# Mutating a nanobody against thioredoxin 1

A tryptophan sits just ahead of the paired active-site cysteines of bacterial thioredoxin 1, the target of this nanobody. All structures and effects on binding described here come from computation, not experiment.

Target sequence: MAFEPDQTPPTRDELDKTTGTVVVQFGTGWCGYCNRFAPIFERLVKQYPDVQPIWVEDGPGRVLGRTFKVKLWPTLVFLKDGKVVTQLVRPTEAEAAAAFAEITS

Starting nanobody: QVQLQESGGGLVQAGGSLRLSCAASGRTDSIVAMGWFRQAPGKEREFVAAIPLSGGITYDADSVKGRFAISRDNAKNTVYLQMNSLKPEDTAVYYCAAYEDGVTLDDPDDILYWGQGTQVTVSS

The predicted pose of the binder on its target:
Amino acid sequence: MAFEPDQTPPTRDELDKTTGTVVVQFGTGWCGYCNRFAPIFERLVKQYPDVQPIWVEDGPGRVLGRTFKVKLWPTLVFLKDGKVVTQLVRPTEAEAAAAFAEITS
Amino acid sequence: QVQLQESGGGLVQAGGSLRLSCAASGRTDSIVAMGWFRQAPGKEREFVAAIPLSGGITYDADSVKGRFAISRDNAKNTVYLQMNSLKPEDTAVYYCAAYEDGVTLDDPDDILYWGQGTQVTVSS
């Protein structure tokens, strides 16, 4: 999956009501950090099939990222049963892998 | 190491148009987007519009949507803000901004490169 500017993201209320494990990645297709992170994220998503990934296009006028105070891309938000467990800003592969392992343990 | 020079401001009657320009110079290979903020007296700087230099998507604030258009010159590090249907509420100092990679574009506290500003005054 990739960032899609025309796709409507979930609302914060919808995320707060989810059950199970979710990871939300904020970014955009023109962001170099996001593009370098993409193969890492894809491998981790495949390794942890119980974690639902959501790509959210972010930028001016896009409100979901503001509710998590996103300022840099990529930012990952890990939720379990609607609660934020951890939030990572421009993580390394090791940091991202640790968060995927944590939320599934 | 990036210098931004705005031009094109001035006095205009409501309903009129202006075109702002911003030229970037210096170590410009690190900038990935350029944009505009504005500041009215006694108010904080607010986002107006931005464009990634790779092209494609543009961003504009709801308050200017349909009236302002940001564009860029592919051959130069220059962006333009075409301002149409101007209102007295658009009166402000307009600041050019240049962005390094991976910032959300709309928070003035995250901008490292600002121009000096150009005054736009819209009379009724």
């Amino acid at each position: 999956m990739a960032f899609e500017p025309d796709q409507t993201p979930p609302t914060r209320d919808e995320l707060d009501k989810t059950t199970g494990t979710v990871v939300v990645q904020f970014g955009t297709g023109w962001c170099g950090y996001c593009n370098r992170f993409a193969p890492i994220f894809e491998r981790l998503v495949k390794q942890y099939p119980d974690v639902q990934p959501i790509w959210v296009e972010d930028g001016p006028g896009r409100v979901l990222g503001r509710t998590f105070k996103v300022k840099l891309w990529p930012t990952l938000v890990f939720l379990k049963d609607g609660k934020v467990v951890t939030q990572l800003v421009r993580p390394t592969e090791a940091e991202a892998a640790a968060a995927f392992a944590e939320i599934t343990s | 190491q990036v210098q931004l020079q705005e031009s094109g401001g001035g006095l205009v009657q409501a309903g009129g148009s202006l075109r702002l320009s911003c030229a970037a110079s210096g170590r410009t290979d690190s900038i990935v987007a350029m944009g505009w903020f504005r500041q009215a007296p006694g108010k904080e700087r607010e986002f107006v519009a931005a464009i990634p230099l790779s092209g494609g998507i543009t961003y504009d604030a709801d308050s200017v949507k349909g009236r302002f258009a940001i564009s860029r010159d592919n051959a130069k590090n220059t962006v333009y803000l075409q301002m149409n249907s101007l209102k007295p509420e658009d009166t402000a100092v307009y600041y050019c901004a240049a962005y390094e990679d991976g910032v959300t574009l709309d928070d003035p506290d995250d901008i490292l490169y600002w121009g000096q500003g150009t005054q736009v005054t819209v009379s009724s």

Numbering is sequential along each chain and follows no antibody scheme. Each mutant is compared with the baseline, the best design so far.

## G102V

Q: How does G102V change predicted binding?

A: It erodes it severely. In CDR3, glycine forms a backbone hydrogen bond with target W73. Valine rests against target W30, C31 and W73 but loses that bond. Neighbouring binder D101 gains a salt bridge to target R90 but releases G32 and Y33, suggesting that a side chain here displaces the loop.

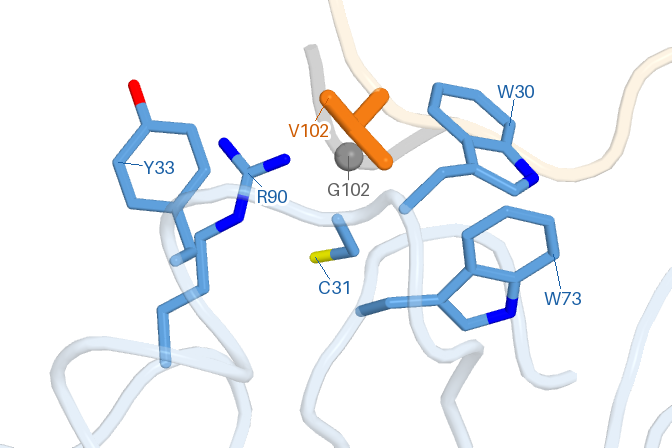
G102V near target W30, C31 and W73, with the old residue gray, the new orange and target residues blue. In every panel, a dashed line is a polar contact in that particular model; the text follows the consensus of the predictions, so the two can differ.

## D101I

Q: What does D101I do to predicted affinity?

A: Lowers it sharply. This CDR3 aspartate hydrogen-bonds to the backbone of target G32 and Y33. Isoleucine's hydrocarbon side chain cannot do so, and the mutant has no reliable modelled placement.

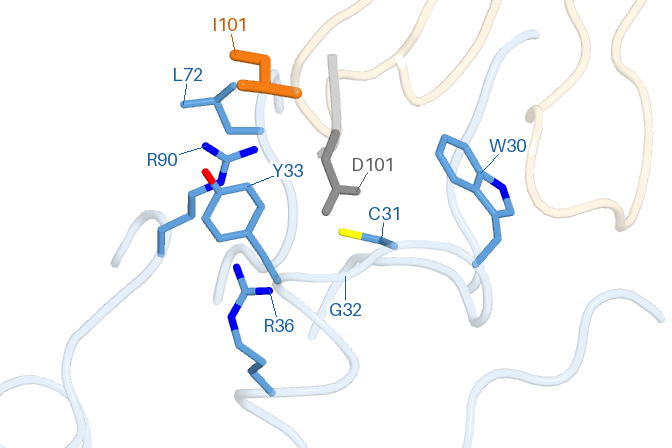
D101I near target G32, Y33 and R90.

## I57T

Q: Is I57T predicted to be the better binder?

A: No, comparable. The CDR2 isoleucine touches target P5, while threonine finds no lasting partner, so that contact appears dispensable. The baseline keeps isoleucine.

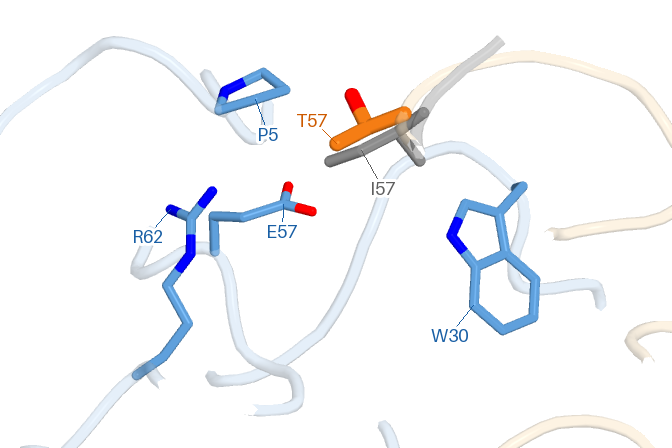
I57T with target P5 and W30.

## Y59W

Q: Summarise the binding consequence of Y59W.

A: Greatly reduced predicted binding. In CDR2, tyrosine hydrogen-bonds to target W30 and lies against P60. Tryptophan touches both, plus target G59, but this packing apparently cannot replace the lost bond.

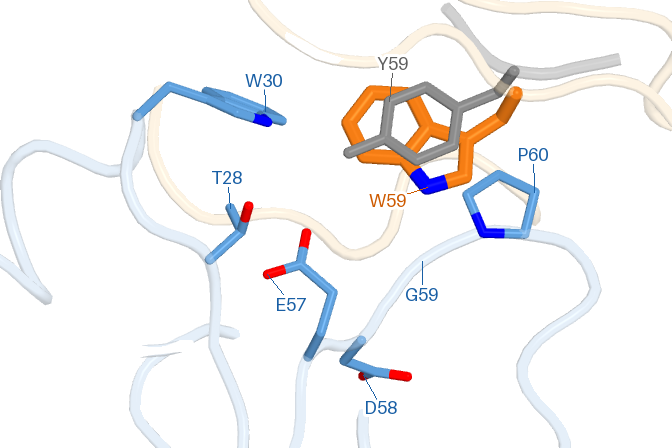
Y59W beside target W30, G59 and P60.

## D110N

Q: Explain briefly how D110N changes binding.

A: It boosts predicted binding and becomes the baseline. This CDR3 position trades a salt bridge with target K71 for a hydrogen bond to its backbone. Binder T104 also gains a bond to that backbone while leaving target R66, and binder D101 gains a salt bridge to target R36. Removing a charge may let this acidic loop settle better.

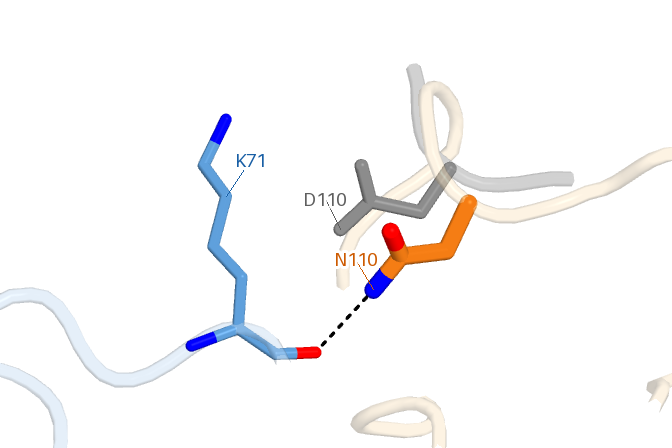
D110N beside target K71.

## L105W

Q: What does L105W do to modelled affinity?

A: Lowers it greatly. Both side chains at this CDR3 position meet target W30 and P60, so the contacts do not explain the loss. Tryptophan may simply be too large.

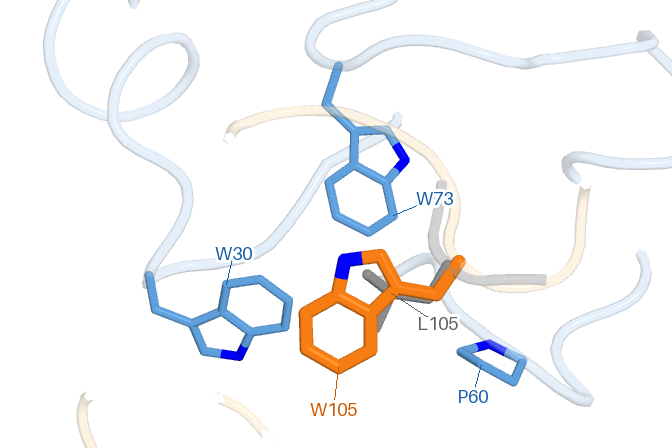
L105W near target W30, P60 and W73.

## Y59V

Q: Is Y59V predicted to bind better?

A: No, worse. Valine still touches target P60 but loses tyrosine's packing and hydrogen bond with W30. As with Y59W, the missing bond is a plausible cause.

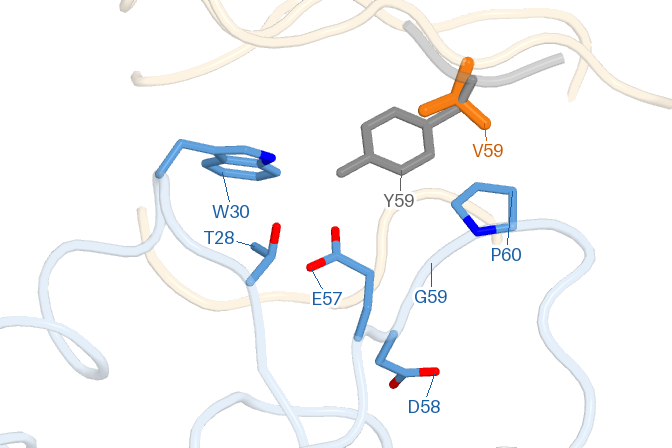
Y59V with target W30 and P60.

## D106S

Q: Summarise the effect of D106S on binding.

A: Essentially unaltered predicted binding, so aspartate stays. Serine keeps this CDR3 position against target P60 but gives up the salt bridge to R66, while binder A33 gains contact with target W30. The bridge may be worth little, or its loss may be offset.

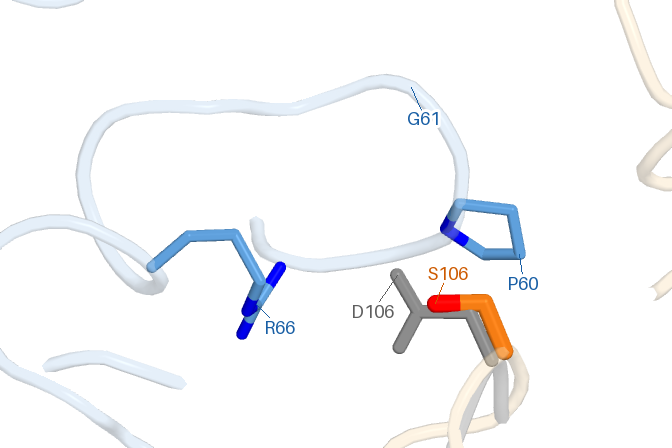
D106S near target P60 and R66.

## T104Y

Q: How does T104Y change computed binding?

A: It erodes it. The CDR3 threonine nestles against target V70, K71 and W73, and its hydroxyl bonds to the K71 backbone. Tyrosine reaches target G59, P60 and R66, but gives up V70, W73 and that side-chain bond. Binder D106 also loses its salt bridge. The compact original fit seems more valuable than the added reach.

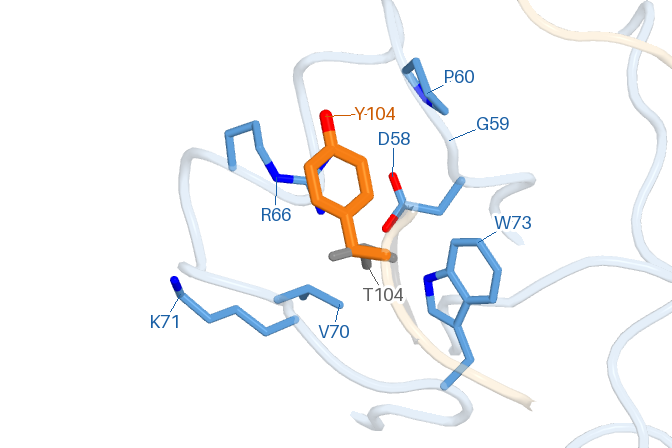
T104Y among target P60, R66, K71 and W73.

## Y59R

Q: What does Y59R do to expected affinity?

A: Lowers it. Arginine keeps contact with target P60 but loses W30, including the hydrogen bond. It also brings positive charge close to target R62, probably adding repulsion.

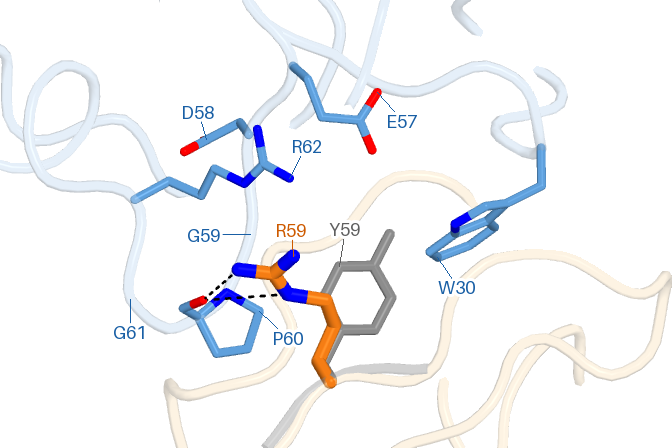
Y59R near target W30, P60 and R62.

## D106P

Q: Is D106P predicted to be the better binder?

A: No, far worse, and the mutant cannot be placed with confidence. Since serine is tolerated without the bridge to target R66, the likelier problem is proline's constraint on the CDR3 backbone.

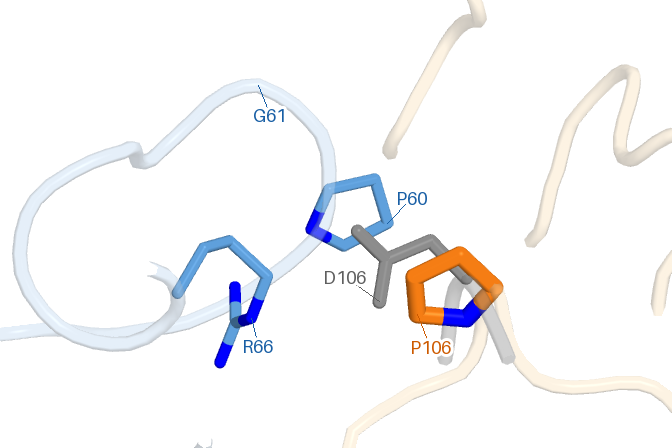
D106P with target P60, G61 and R66.

## N110A

Q: Summarise the binding consequence of N110A.

A: Predicted binding is about the same, and asparagine stays. Alanine loses the hydrogen bond to the target K71 backbone at no evident cost. This suggests that D110N helps more by removing charge than by adding that bond.

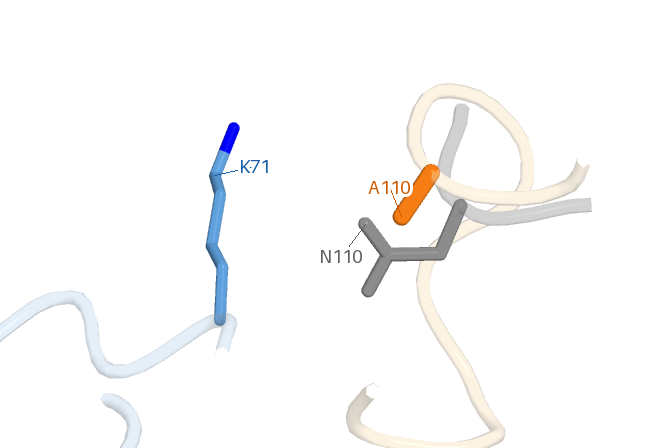
N110A with target K71.

## D101L

Q: Explain briefly how D101L changes binding.

A: It severely erodes predicted binding. The baseline aspartate bonds to the backbone of target G32 and Y33 and pairs with R36. Leucine, like isoleucine, offers no polar side-chain group and yields no dependable bound structure.

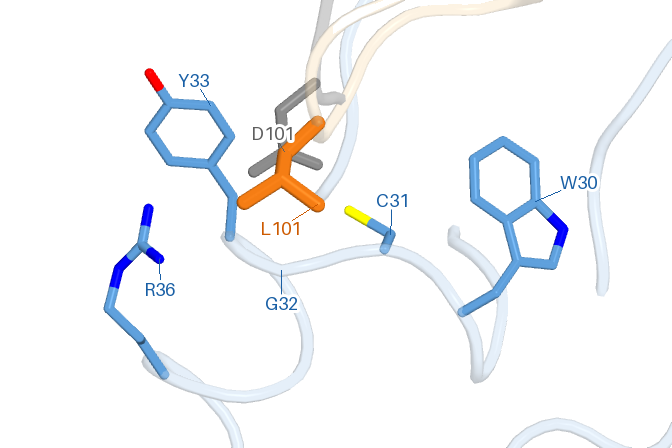
D101L near target G32, Y33 and R36.

## A33V

Q: What does A33V do to predicted affinity?

A: Raises it, and the mutation joins D110N in the baseline. In CDR1, alanine only grazes target W30, whereas valine sits against it. The added hydrophobic contact apparently outweighs the loss of binder D101's links to target R36 and the Y33 backbone, and of binder D106's bridge to target R66.

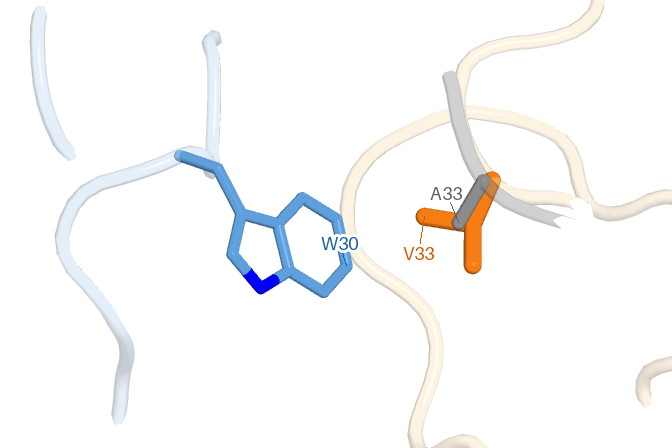
A33V beside target W30.

## T104F

Q: Is T104F predicted to bind better?

A: No, far worse. Like tyrosine, phenylalanine reaches target G59, P60 and R66 but loses V70 and the side-chain bond to the K71 backbone. Binder N110 also releases that backbone, although binder V32 gains contact with target W30. Both aromatic mutants point to a preference for something small and polar.

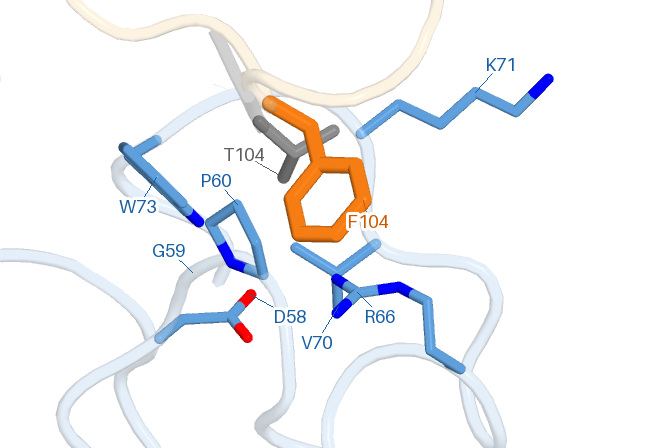
T104F among target P60, R66, V70 and K71.

## G55V

Q: Summarise the effect of G55V on binding.

A: Enhanced predicted binding, so it enters the baseline. The CDR2 glycine has no stable target partner, while valine meets target W30, probably burying more of its ring. Binder D106 regains its bridge to target R66, and binder I57 leaves target P5.

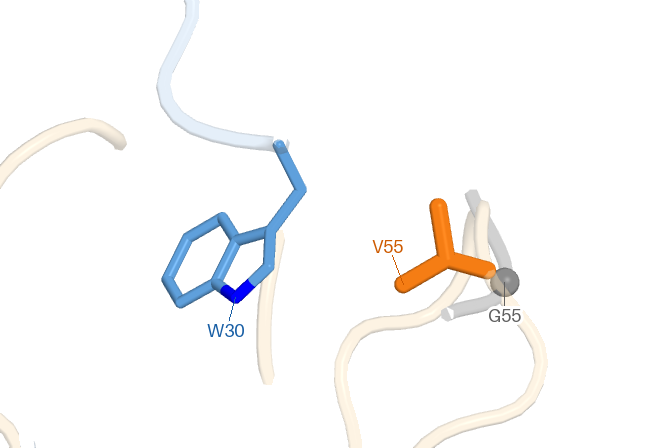
G55V beside target W30.

## P52Y

Q: How does P52Y change modelled binding?

A: It erodes it severely. Tyrosine keeps this CDR2 position against target W30, but binder V33, V55 and L105 all lose contact with that ring, presumably crowded out. A new salt bridge from binder D109 to target K71 does not compensate.

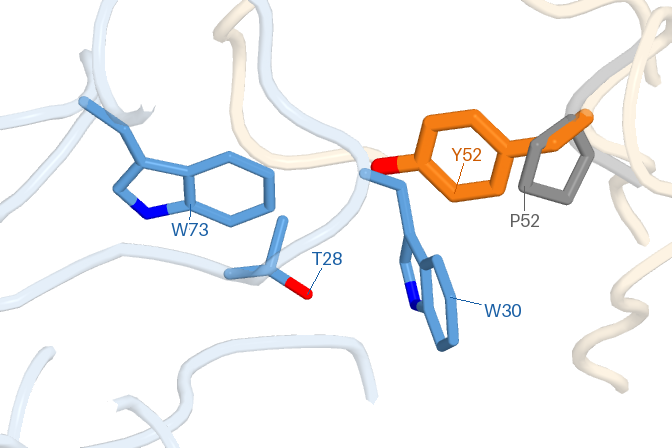
P52Y near target T28, W30 and W73.

## D101A

Q: What does D101A do to predicted affinity?

A: Lowers it sharply. Alanine keeps the backbone bond to target R90 but loses the bond to G32 and the packing against Y33. With small and large nonpolar replacements all faring badly, aspartate's carboxylate appears to be what matters.

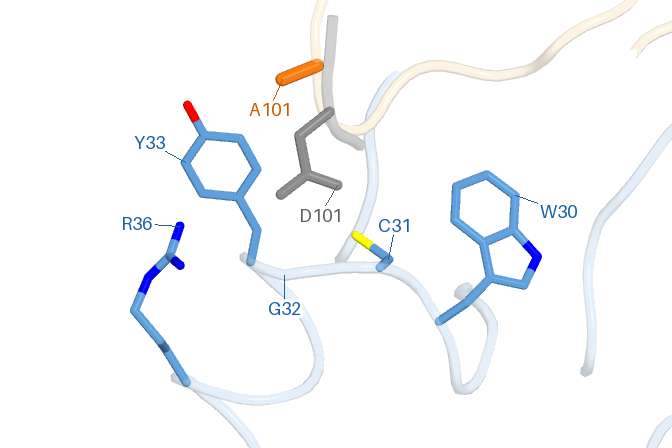
D101A near target G32 and Y33.

## A33V/G55V/D110N

The best design carries these three mutations and is predicted to bind far better than the starting nanobody, with a confidently modelled interface.

Final nanobody: QVQLQESGGGLVQAGGSLRLSCAASGRTDSIVVMGWFRQAPGKEREFVAAIPLSVGITYDADSVKGRFAISRDNAKNTVYLQMNSLKPEDTAVYYCAAYEDGVTLDDPDNILYWGQGTQVTVSS

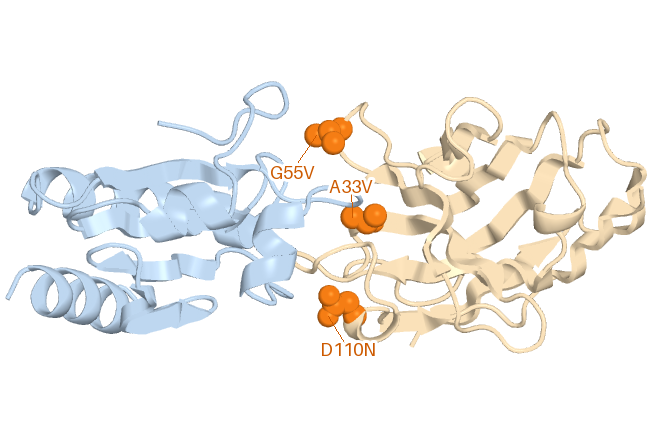
The final complex, with the target pale blue, the binder pale orange and the A33V/G55V/D110N side chains as orange spheres.

## What this target wants from a binder

The predictions favor surrounding target W30 with modest hydrophobic side chains: binder V33, P52, V55, I57 and L105. Binder Y59 adds a hydrogen bond to that tryptophan and, with framework F47 and CDR3 L105, covers target P60.

In CDR3, they favor residues that meet the target's backbone: aspartate at 101 for target G32, glycine at 102 for target W73, and threonine at 104 for target K71. Salt bridges appear more negotiable, since binder position 106 tolerates serine and 110 does well uncharged.

On the binder, the predictions argue against bulky aromatics at 52, 104 and 105, nonpolar residues at 101, valine at 102, proline at 106, and giving up the tyrosine at 59.